Researcher: A lone phenylalanine sits in a lysine-rich site on our target, a bacterial heavy-metal-associated domain-containing protein, possibly shown here as a single domain.

The target sequence is: MKTNLRTEDLTCPSCIKKIESGIGKKEGVSKVDVKFNLNKVTVEHDESVTGDELKNVIEKLGYPVKSVKSSA

The starting antibody Fv is: VH: EVQLVQSGAEVKKPGASVKVSCKASGYTFTSYDMHWVRQAPGQGLEWIGYIILKLGIPTYARKFQGRVTMTADTSTSTVYMELSSLRSEDTAVYYCARFISEYERGMAYWGQGTLVTVSS VL: DVQVTQSPSSLSASVGDRVTITCRSSQSEEYKNYIIEISWYLHKPGKAPQLLIYEDTDRASGVPDRFSGSGSGTDFTLTISSLQPEDFATYYCQQELHGLYTFGQGTKVEIK

In silico complex, binder last:
Amino acid sequence: MKTNLRTEDLTCPSCIKKIESGIGKKEGVSKVDVKFNLNKVTVEHDESVTGDELKNVIEKLGYPVKSVKSSA
Amino acid sequence: EVQLVQSGAEVKKPGASVKVSCKASGYTFTSYDMHWVRQAPGQGLEWIGYIILKLGIPTYARKFQGRVTMTADTSTSTVYMELSSLRSEDTAVYYCARFISEYERGMAYWGQGTLVTVSS
Amino acid sequence: DVQVTQSPSSLSASVGDRVTITCRSSQSEEYKNYIIEISWYLHKPGKAPQLLIYEDTDRASGVPDRFSGSGSGTDFTLTISSLQPEDFATYYCQQELHGLYTFGQGTKVEIK
Repeated sequence: MKTNLRTEDLTCPSCIKKIESGIGKKEGVSKVDVKFNLNKVTVEHDESVTGDELKNVIEKLGYPVKSVKSSA
Repeated sequence: EVQLVQSGAEVKKPGASVKVSCKASGYTFTSYDMHWVRQAPGQGLEWIGYIILKLGIPTYARKFQGRVTMTADTSTSTVYMELSSLRSEDTAVYYCARFISEYERGMAYWGQGTLVTVSS
Repeated sequence: DVQVTQSPSSLSASVGDRVTITCRSSQSEEYKNYIIEISWYLHKPGKAPQLLIYEDTDRASGVPDRFSGSGSGTDFTLTISSLQPEDFATYYCQQELHGLYTFGQGTKVEIK
């Protein structure tokens, strides 16, 4: 499954590492792509992971999420 | 109505530079990124790069790194793409293009294209 | 450099035919851990490209239901369920990978 999360503007390089680390340690996630220039986080994951869970991880790190879209 | 109007055709010699303009209207200029794409005669589409207008930060395809410069003038809602050290293989139609929205990432709006011819 | 290959390079079809075009990414070691996203464009001579599909599967506004996108990982497909006269054109996939964009070489769909 693939989930796209749109964030508020990501203004620092450390944002990338925090989001990669926070999402990457969640069980069921295989890949994380923080597309800094696009304000977008793309996550490849299995069926045990929901878009809302991924949103919550990112927002707990301090990065507001504007929208979440999942696809198989 | 979103419109992207590009500058007119240009003829250049090898080694020269060209600066193509793309004037935007019908939307908040700085809210959207601007992409540049070209097509050489008999060839497919080729992505050159884009500029984040909100931040003024460009990203270029590796092939064009060091030869292309993208800039903008917010007072005239115009984006510029400058390509230097021109070669004959740079002969192409150059397009500016914008995404659907701030969130939806597909190039839905295109300029009319600018033919750049590089010949001796 | 990441390359994107379309298949076939050209095809001949009749009105009403089902047409399938594939797009395959070659992943480099540099970008192997990033996630591919595909859009599809229609292009006719003398006109600007027209967006058909974005974010792998989403139809752009005004694009008919006969166009659909599918696929994941490195392999993606555009399907035209019933080819219409206006669909004879060249089709391009475009890959987005970590903020970099690459077009496929194109697939020319010609009338049989």

Modeller: Every structure and binding outcome here is a prediction, with no measurement behind it. H: and L: mark the antibody's heavy and light chains, and unprefixed residues are the target's. Numbering is sequential along each chain.

Researcher: The starting design is the current lead. Will the target be bound less tightly after H:E104Y?

Modeller: Yes, less tightly, by prediction. H:Glu104 in CDR-H3 only grazes Arg6, and the tyrosine variant has no reliable pose. Losing an acid near that arginine might matter in this setting, but the contacts don't settle it.

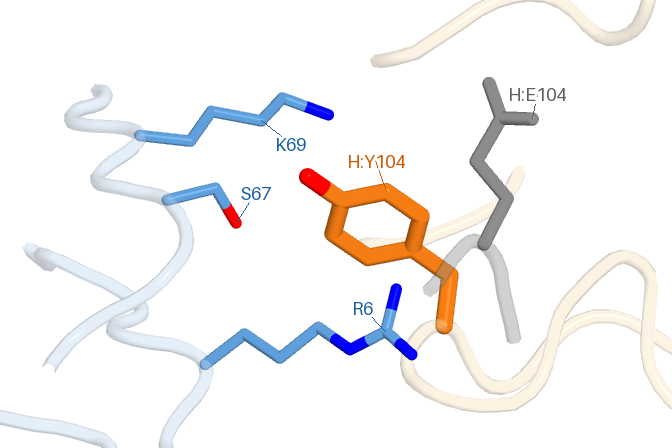
H:E104Y near Arg6, Ser67 and Lys69, with the old side chain gray, the new one orange and target residues blue. Here and below, any dashes link polar atoms that lie close in one sampled model; the text goes by what most predictions agree on, which may be fewer bonds.

Researcher: If H:I52Y/L:G99F were the only difference from the current lead, would binding remain the same?

Modeller: No, it is predicted to decrease. H:Ile52 in CDR-H2 rests against Asn37, while L:Gly99 in CDR-L3 makes no lasting contact. The rings may be hard to accommodate in this design, though their placement is uncertain.

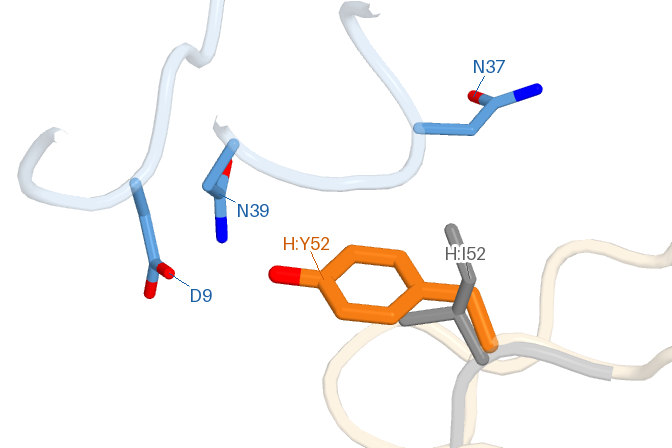
H:I52Y laid onto the earlier pose, with Asp9, Asn37 and Asn39.

Researcher: Is binding preserved in the L:Y34F/L:D56R variant?

Modeller: No, predicted binding is reduced. L:Tyr34 in CDR-L1 lies against Asp33, and L:Asp56 in CDR-L2 forms a salt bridge with Lys2. Arginine could repel that lysine, but the tyrosine also loses its hydroxyl, and no dependable structure separates the effects.

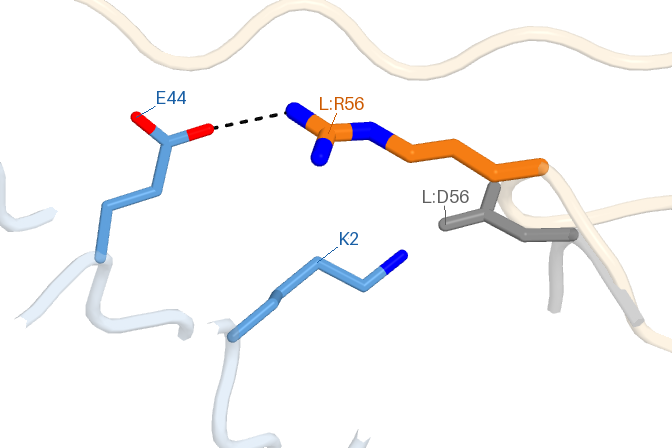
L:D56R with Lys2 and Glu44.

Researcher: I'm thinking about H:K54R/H:E104Q/L:I35H. Worth it?

Modeller: Probably not; binding is predicted to fall sharply, leaving no clear pose. In the current lead, H:Lys54 pairs with Asp9 and H:Glu104 skims Arg6. L:Ile35 in CDR-L1 nestles among Lys2, Lys31, Asp33, Thr42, Val43 and Glu44, hydrogen bonding through backbone to Asp33 and Lys35. A polar ring may fit there poorly, although this round doesn't isolate it.

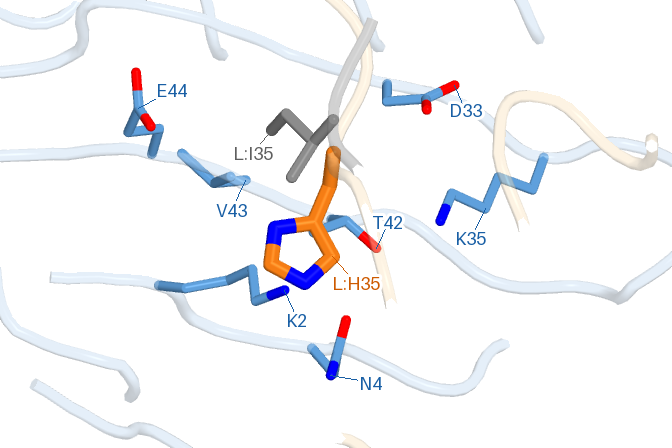
L:I35H laid onto the earlier pose, with Lys2, Asp33, Thr42, Val43 and Glu44.

Researcher: If H:I52Y/H:R105G/L:G99F were made, would binding suffer?

Modeller: No, it is predicted to improve, and this becomes the current lead. H:Tyr52 reaches Phe36 as well as Asn37, and L:Phe99 settles against Lys35 and Phe36. H:Arg105 in CDR-H3 gives up its packing and hydrogen bond with Leu38, leaving a glycine that just brushes Leu38 and Lys40. Elsewhere, H:Asp33 hydrogen bonds to Asn37, H:Tyr103 gains a backbone bond with Lys40, and H:Glu104 pairs with Arg6, while some contact with Lys2 and Lys66 goes.

The same aromatic pair fares worse without H:R105G, so removing the arginine plausibly gives the loops room to seat those rings.

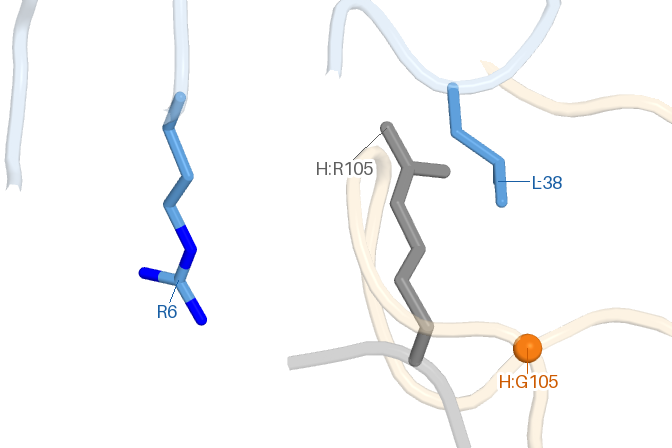
H:R105G with Arg6 and Leu38.

Researcher: Does L:Y34H/L:E96D/L:F99D leave binding intact?

Modeller: Yes, essentially untouched in the prediction, so the current lead stays. L:His34 still lies against Asp33. In CDR-L3, the shorter L:Asp96 touches Lys35 without the salt bridge, and L:Asp99 trades packing against Lys35 and Phe36 for a glancing contact with Asn37. L:Ile35 gains a backbone bond with Lys35, but why the losses cost so little is unclear.

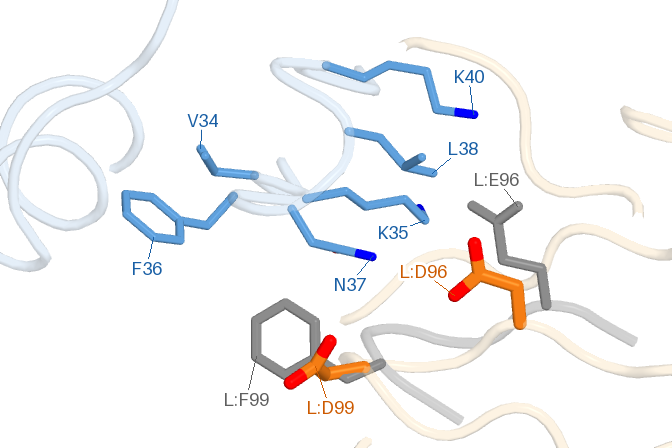
L:E96D/L:F99D with Lys35, Phe36, Asn37 and Lys40.

Researcher: Will the target be bound less tightly after L:N33D?

Modeller: No, about equally tightly, as modelled, and the edit isn't kept. Either side chain at this CDR-L1 position only skirts Lys31 and Val32, probably too loosely for the added charge to count.

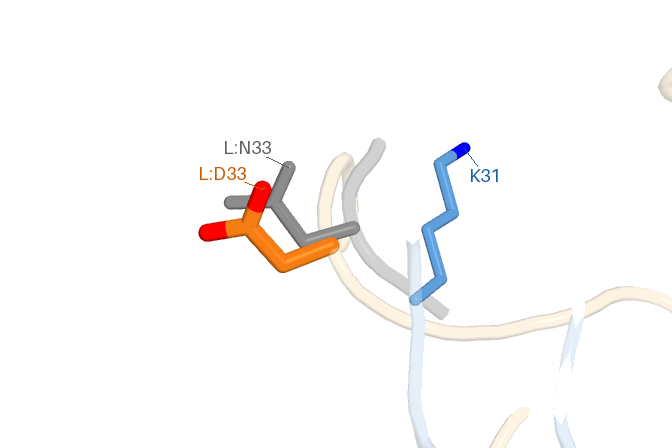
L:N33D beside Lys31.

Researcher: With H:E104Y/L:Y34H as the only difference, would binding remain the same?

Modeller: No, it is predicted to increase, and both edits carry forward. L:His34 keeps the packing against Asp33 and adds a hydrogen bond, a natural pairing of imidazole and carboxylate. H:Tyr104 surrenders the Arg6 salt bridge and lightly touches Leu38 and Lys40. H:Tyr52 reaches Thr11 and L:Glu55 bonds to Asn4, while L:His98 loses its bond to Asp33. Neither edit earns sole credit: H:E104Y alone sets the starting design back, and L:Y34H also appears in a neutral combination.

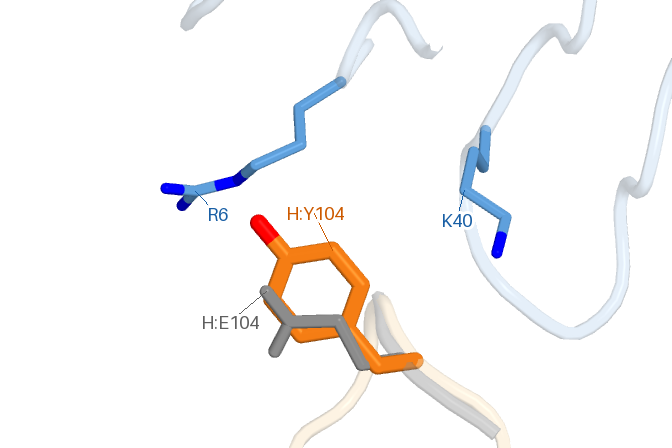
H:E104Y with Arg6 and Lys40.

Researcher: Is binding preserved with H:E102S/L:E37Y?

Modeller: No, computed binding is greatly reduced, with no trustworthy pose. L:Glu37 forms salt bridges with Lys2, Lys35 and Lys40 and hydrogen bonds to Asn4. Neutral tyrosine cannot balance that positive cluster, which probably outweighs any relief from removing H:Glu102 in CDR-H3 from beside the like-charged Asp9.

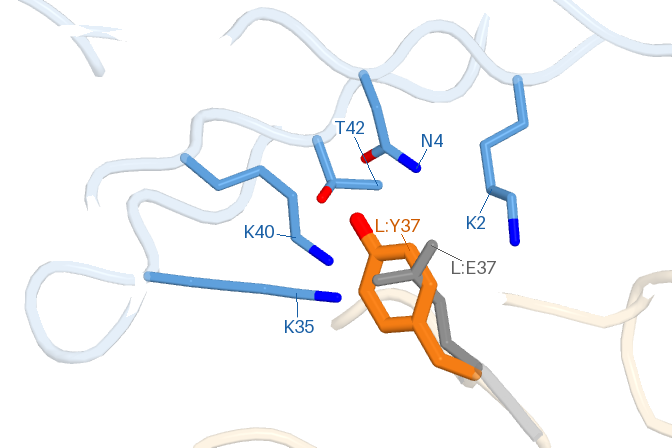
L:E37Y laid onto the earlier pose, with Lys2, Asn4, Lys35 and Lys40.

Researcher: Is H:F99G worth making?

Modeller: Probably, yes. A gain in binding is predicted, and it joins the current lead. H:Phe99 in CDR-H3 leans on Leu38, whereas glycine has no stable contact. L:Ile36 recovers a backbone bond with Lys2, and L:Tyr101 loses its bond to Asn37. Less bulk may let the target sit better, but the contacts alone don't explain the gain.

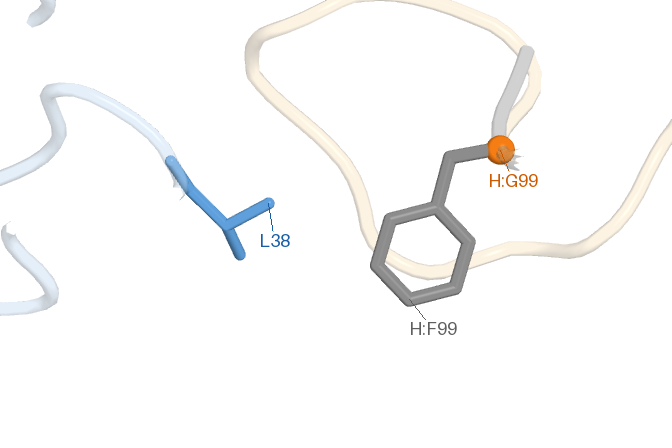
H:F99G beside Leu38.

Researcher: If L:I35K were made, would binding suffer?

Modeller: Yes, severely, according to the prediction. L:Ile35 fits against Lys31, Asp33 and the strand from Thr42 to Glu44, and the lysine variant cannot be placed reliably. Despite the nearby acids, this spot seems to prefer a compact, branched hydrocarbon to a long, charged chain.

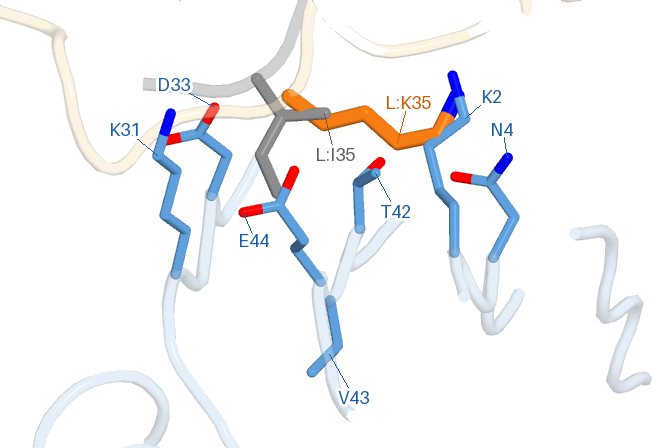
L:I35K laid onto the earlier pose, with Lys31, Asp33, Thr42, Val43 and Glu44.

Researcher: Does L:I35D/L:T57Q leave binding intact?

Modeller: No, it greatly impairs predicted binding, and the pose is unresolved. L:Thr57 in CDR-L2 hardly reaches Lys69, so suspicion falls on losing L:Ile35. Aspartate offers less packing surface and would put negative charge beside Asp33 and Glu44.

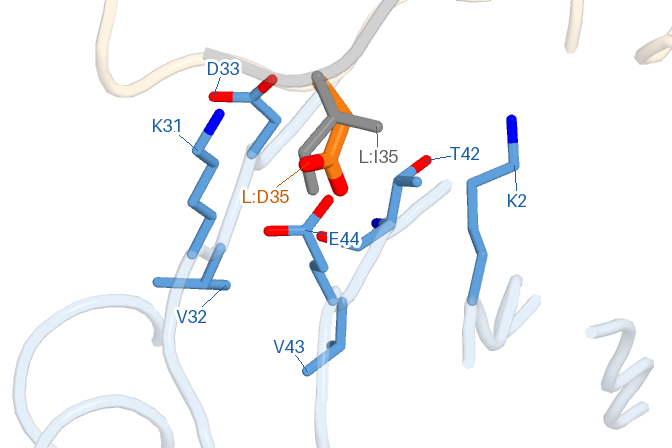
L:I35D laid onto the earlier pose, with Lys31, Asp33, Thr42 and Glu44.

Researcher: Will the target be held less tightly after H:D33N/L:E96D?

Modeller: Yes, weaker binding is expected. In CDR-H1, the H:Asp33 hydrogen bond to Asn37 becomes one from asparagine to that residue's backbone. L:Asp96 loses the glutamate's packing and salt bridge with Lys35, and only grazes Leu38. Either could matter, though L:E96D is tolerated in an earlier combination.

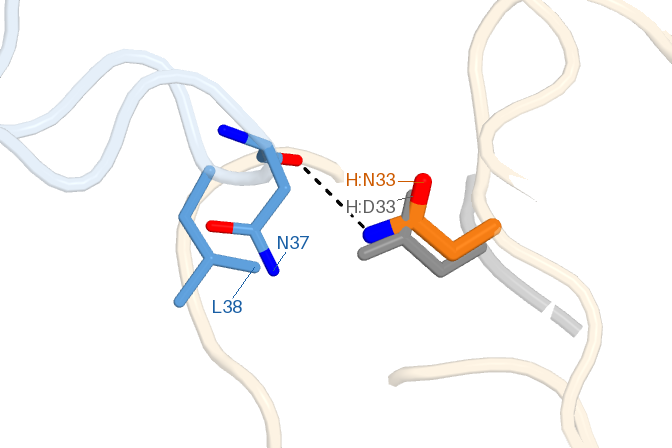
H:D33N with Asn37 and Leu38.

Researcher: If H:Y52F/L:H34Y were the only difference, would binding stay the same?

Modeller: No, it is predicted to drop steeply. H:Phe52 keeps the contacts with Phe36 and Asn37. L:Tyr34 still meets Asp33 but lacks histidine's hydrogen bond, while L:Ile35 lets go of Asp33 and L:Ile36 loses its bond with Lys2. That suggests a loosened CDR-L1, without ruling out a role for the H:Tyr52 hydroxyl.

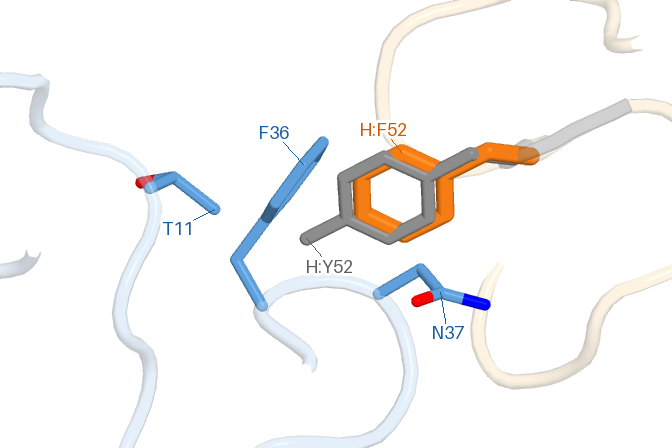
H:Y52F with Thr11, Phe36 and Asn37.

Researcher: Is binding preserved in the H:E102D/H:Y103H/L:I35G variant?

Modeller: No, modelled binding is much reduced, and no convincing pose emerges. H:Glu102 makes only marginal contact, but H:Tyr103 in CDR-H3 lies against Arg6 and Asn39, with a hydrogen bond to Lys66 and a backbone bond with Lys40. Histidine has less reach, and glycine removes the L:Ile35 side chain altogether. Both losses may contribute.

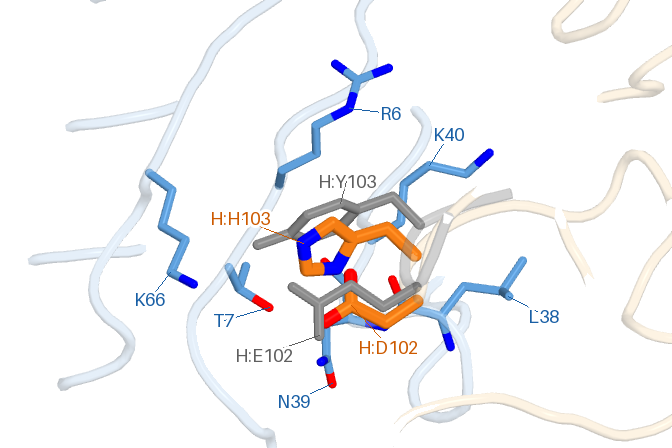
H:E102D/H:Y103H laid onto the earlier pose, with Arg6, Asn39, Lys40 and Lys66.

Researcher: What about H:Y103H/H:G105Y/L:H34D? Worth it?

Modeller: Probably not; a large fall in binding is predicted. The edits replace H:Tyr103 against Arg6, return bulk where H:Gly105 skims Leu38, and swap a hydrogen-bond partner of Asp33 for a like charge. Each could hurt, but with the pose uncertain the blame cannot be divided.

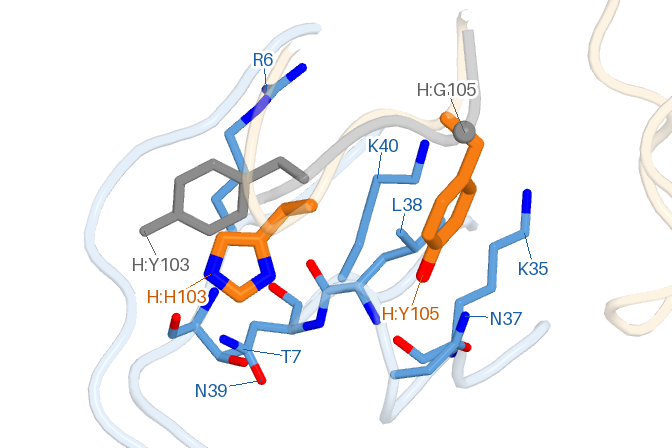
H:Y103H/H:G105Y laid onto the earlier pose, with Arg6, Leu38, Asn39 and Lys40.

Researcher: Would binding suffer with H:D33N/H:I57E/L:F99Y?

Modeller: Yes, it is predicted to suffer. H:Asn33 loses the hydrogen bond to Asn37, and neither H:Ile57 nor H:Glu57 in CDR-H2 holds a contact. L:Tyr99 bonds to the backbone of Phe36 and Asn37, but both it and H:Tyr52 stop packing against Phe36. H:D33N accompanies a decline again, which implicates it without isolating it.

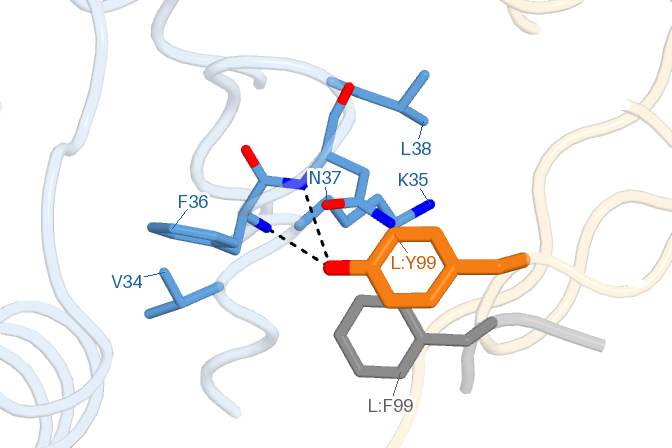
L:F99Y with Lys35, Phe36 and Asn37.

Researcher: Which design comes out best overall?

Modeller: The one carrying H:I52Y/H:F99G/H:E104Y/H:R105G/L:Y34H/L:G99F. It is predicted to bind far better than the start, with moderate confidence in its interface.

Its sequence is: VH: EVQLVQSGAEVKKPGASVKVSCKASGYTFTSYDMHWVRQAPGQGLEWIGYIYLKLGIPTYARKFQGRVTMTADTSTSTVYMELSSLRSEDTAVYYCARGISEYYGGMAYWGQGTLVTVSS VL: DVQVTQSPSSLSASVGDRVTITCRSSQSEEYKNHIIEISWYLHKPGKAPQLLIYEDTDRASGVPDRFSGSGSGTDFTLTISSLQPEDFATYYCQQELHFLYTFGQGTKVEIK

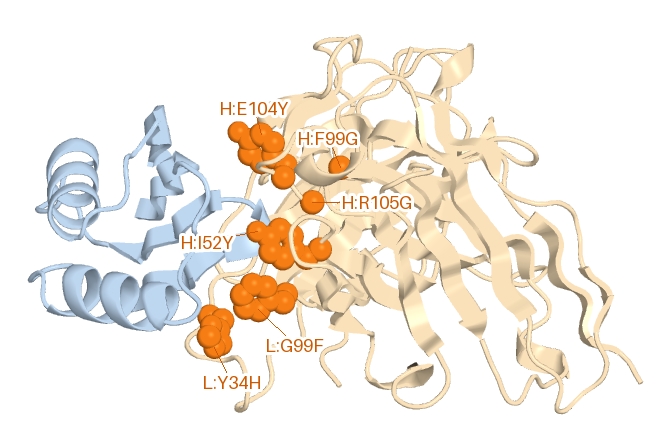
The final complex, with the target pale blue, the binder pale orange and side chains that differ from the start as orange spheres.

Researcher: So what does this target want from a binder?

Modeller: The predictions favor a branched hydrophobic residue, L:Ile35, against the target's strands, with L:His34 hydrogen bonding to Asp33 beside it. They favor acids facing the basic surface: L:Glu37 among Lys2, Lys35 and Lys40, supported by L:Glu55, L:Asp56, L:Asp58 and L:Glu96. H:Lys54 supplies the opposite charge for Asp9.

Around Phe36 and Asn37, the favored design has the rings of H:Tyr52 and L:Phe99, though the latter seems less essential, and hydrogen bonds to Asn37 from H:Asp33 and H:Tyr50. H:Tyr103 and H:Tyr104 lie against Arg6. Near Leu38 small seems better, with H:Gly99 and H:Gly105 preferred.

The predictions argue against putting charge at L:Ile35 or stripping its side chain and, less directly, against removing the acid at L:Glu37 or shortening H:Tyr103. They also caution against adding rings without making room nearby, since the same edits can fare differently once a neighbor changes.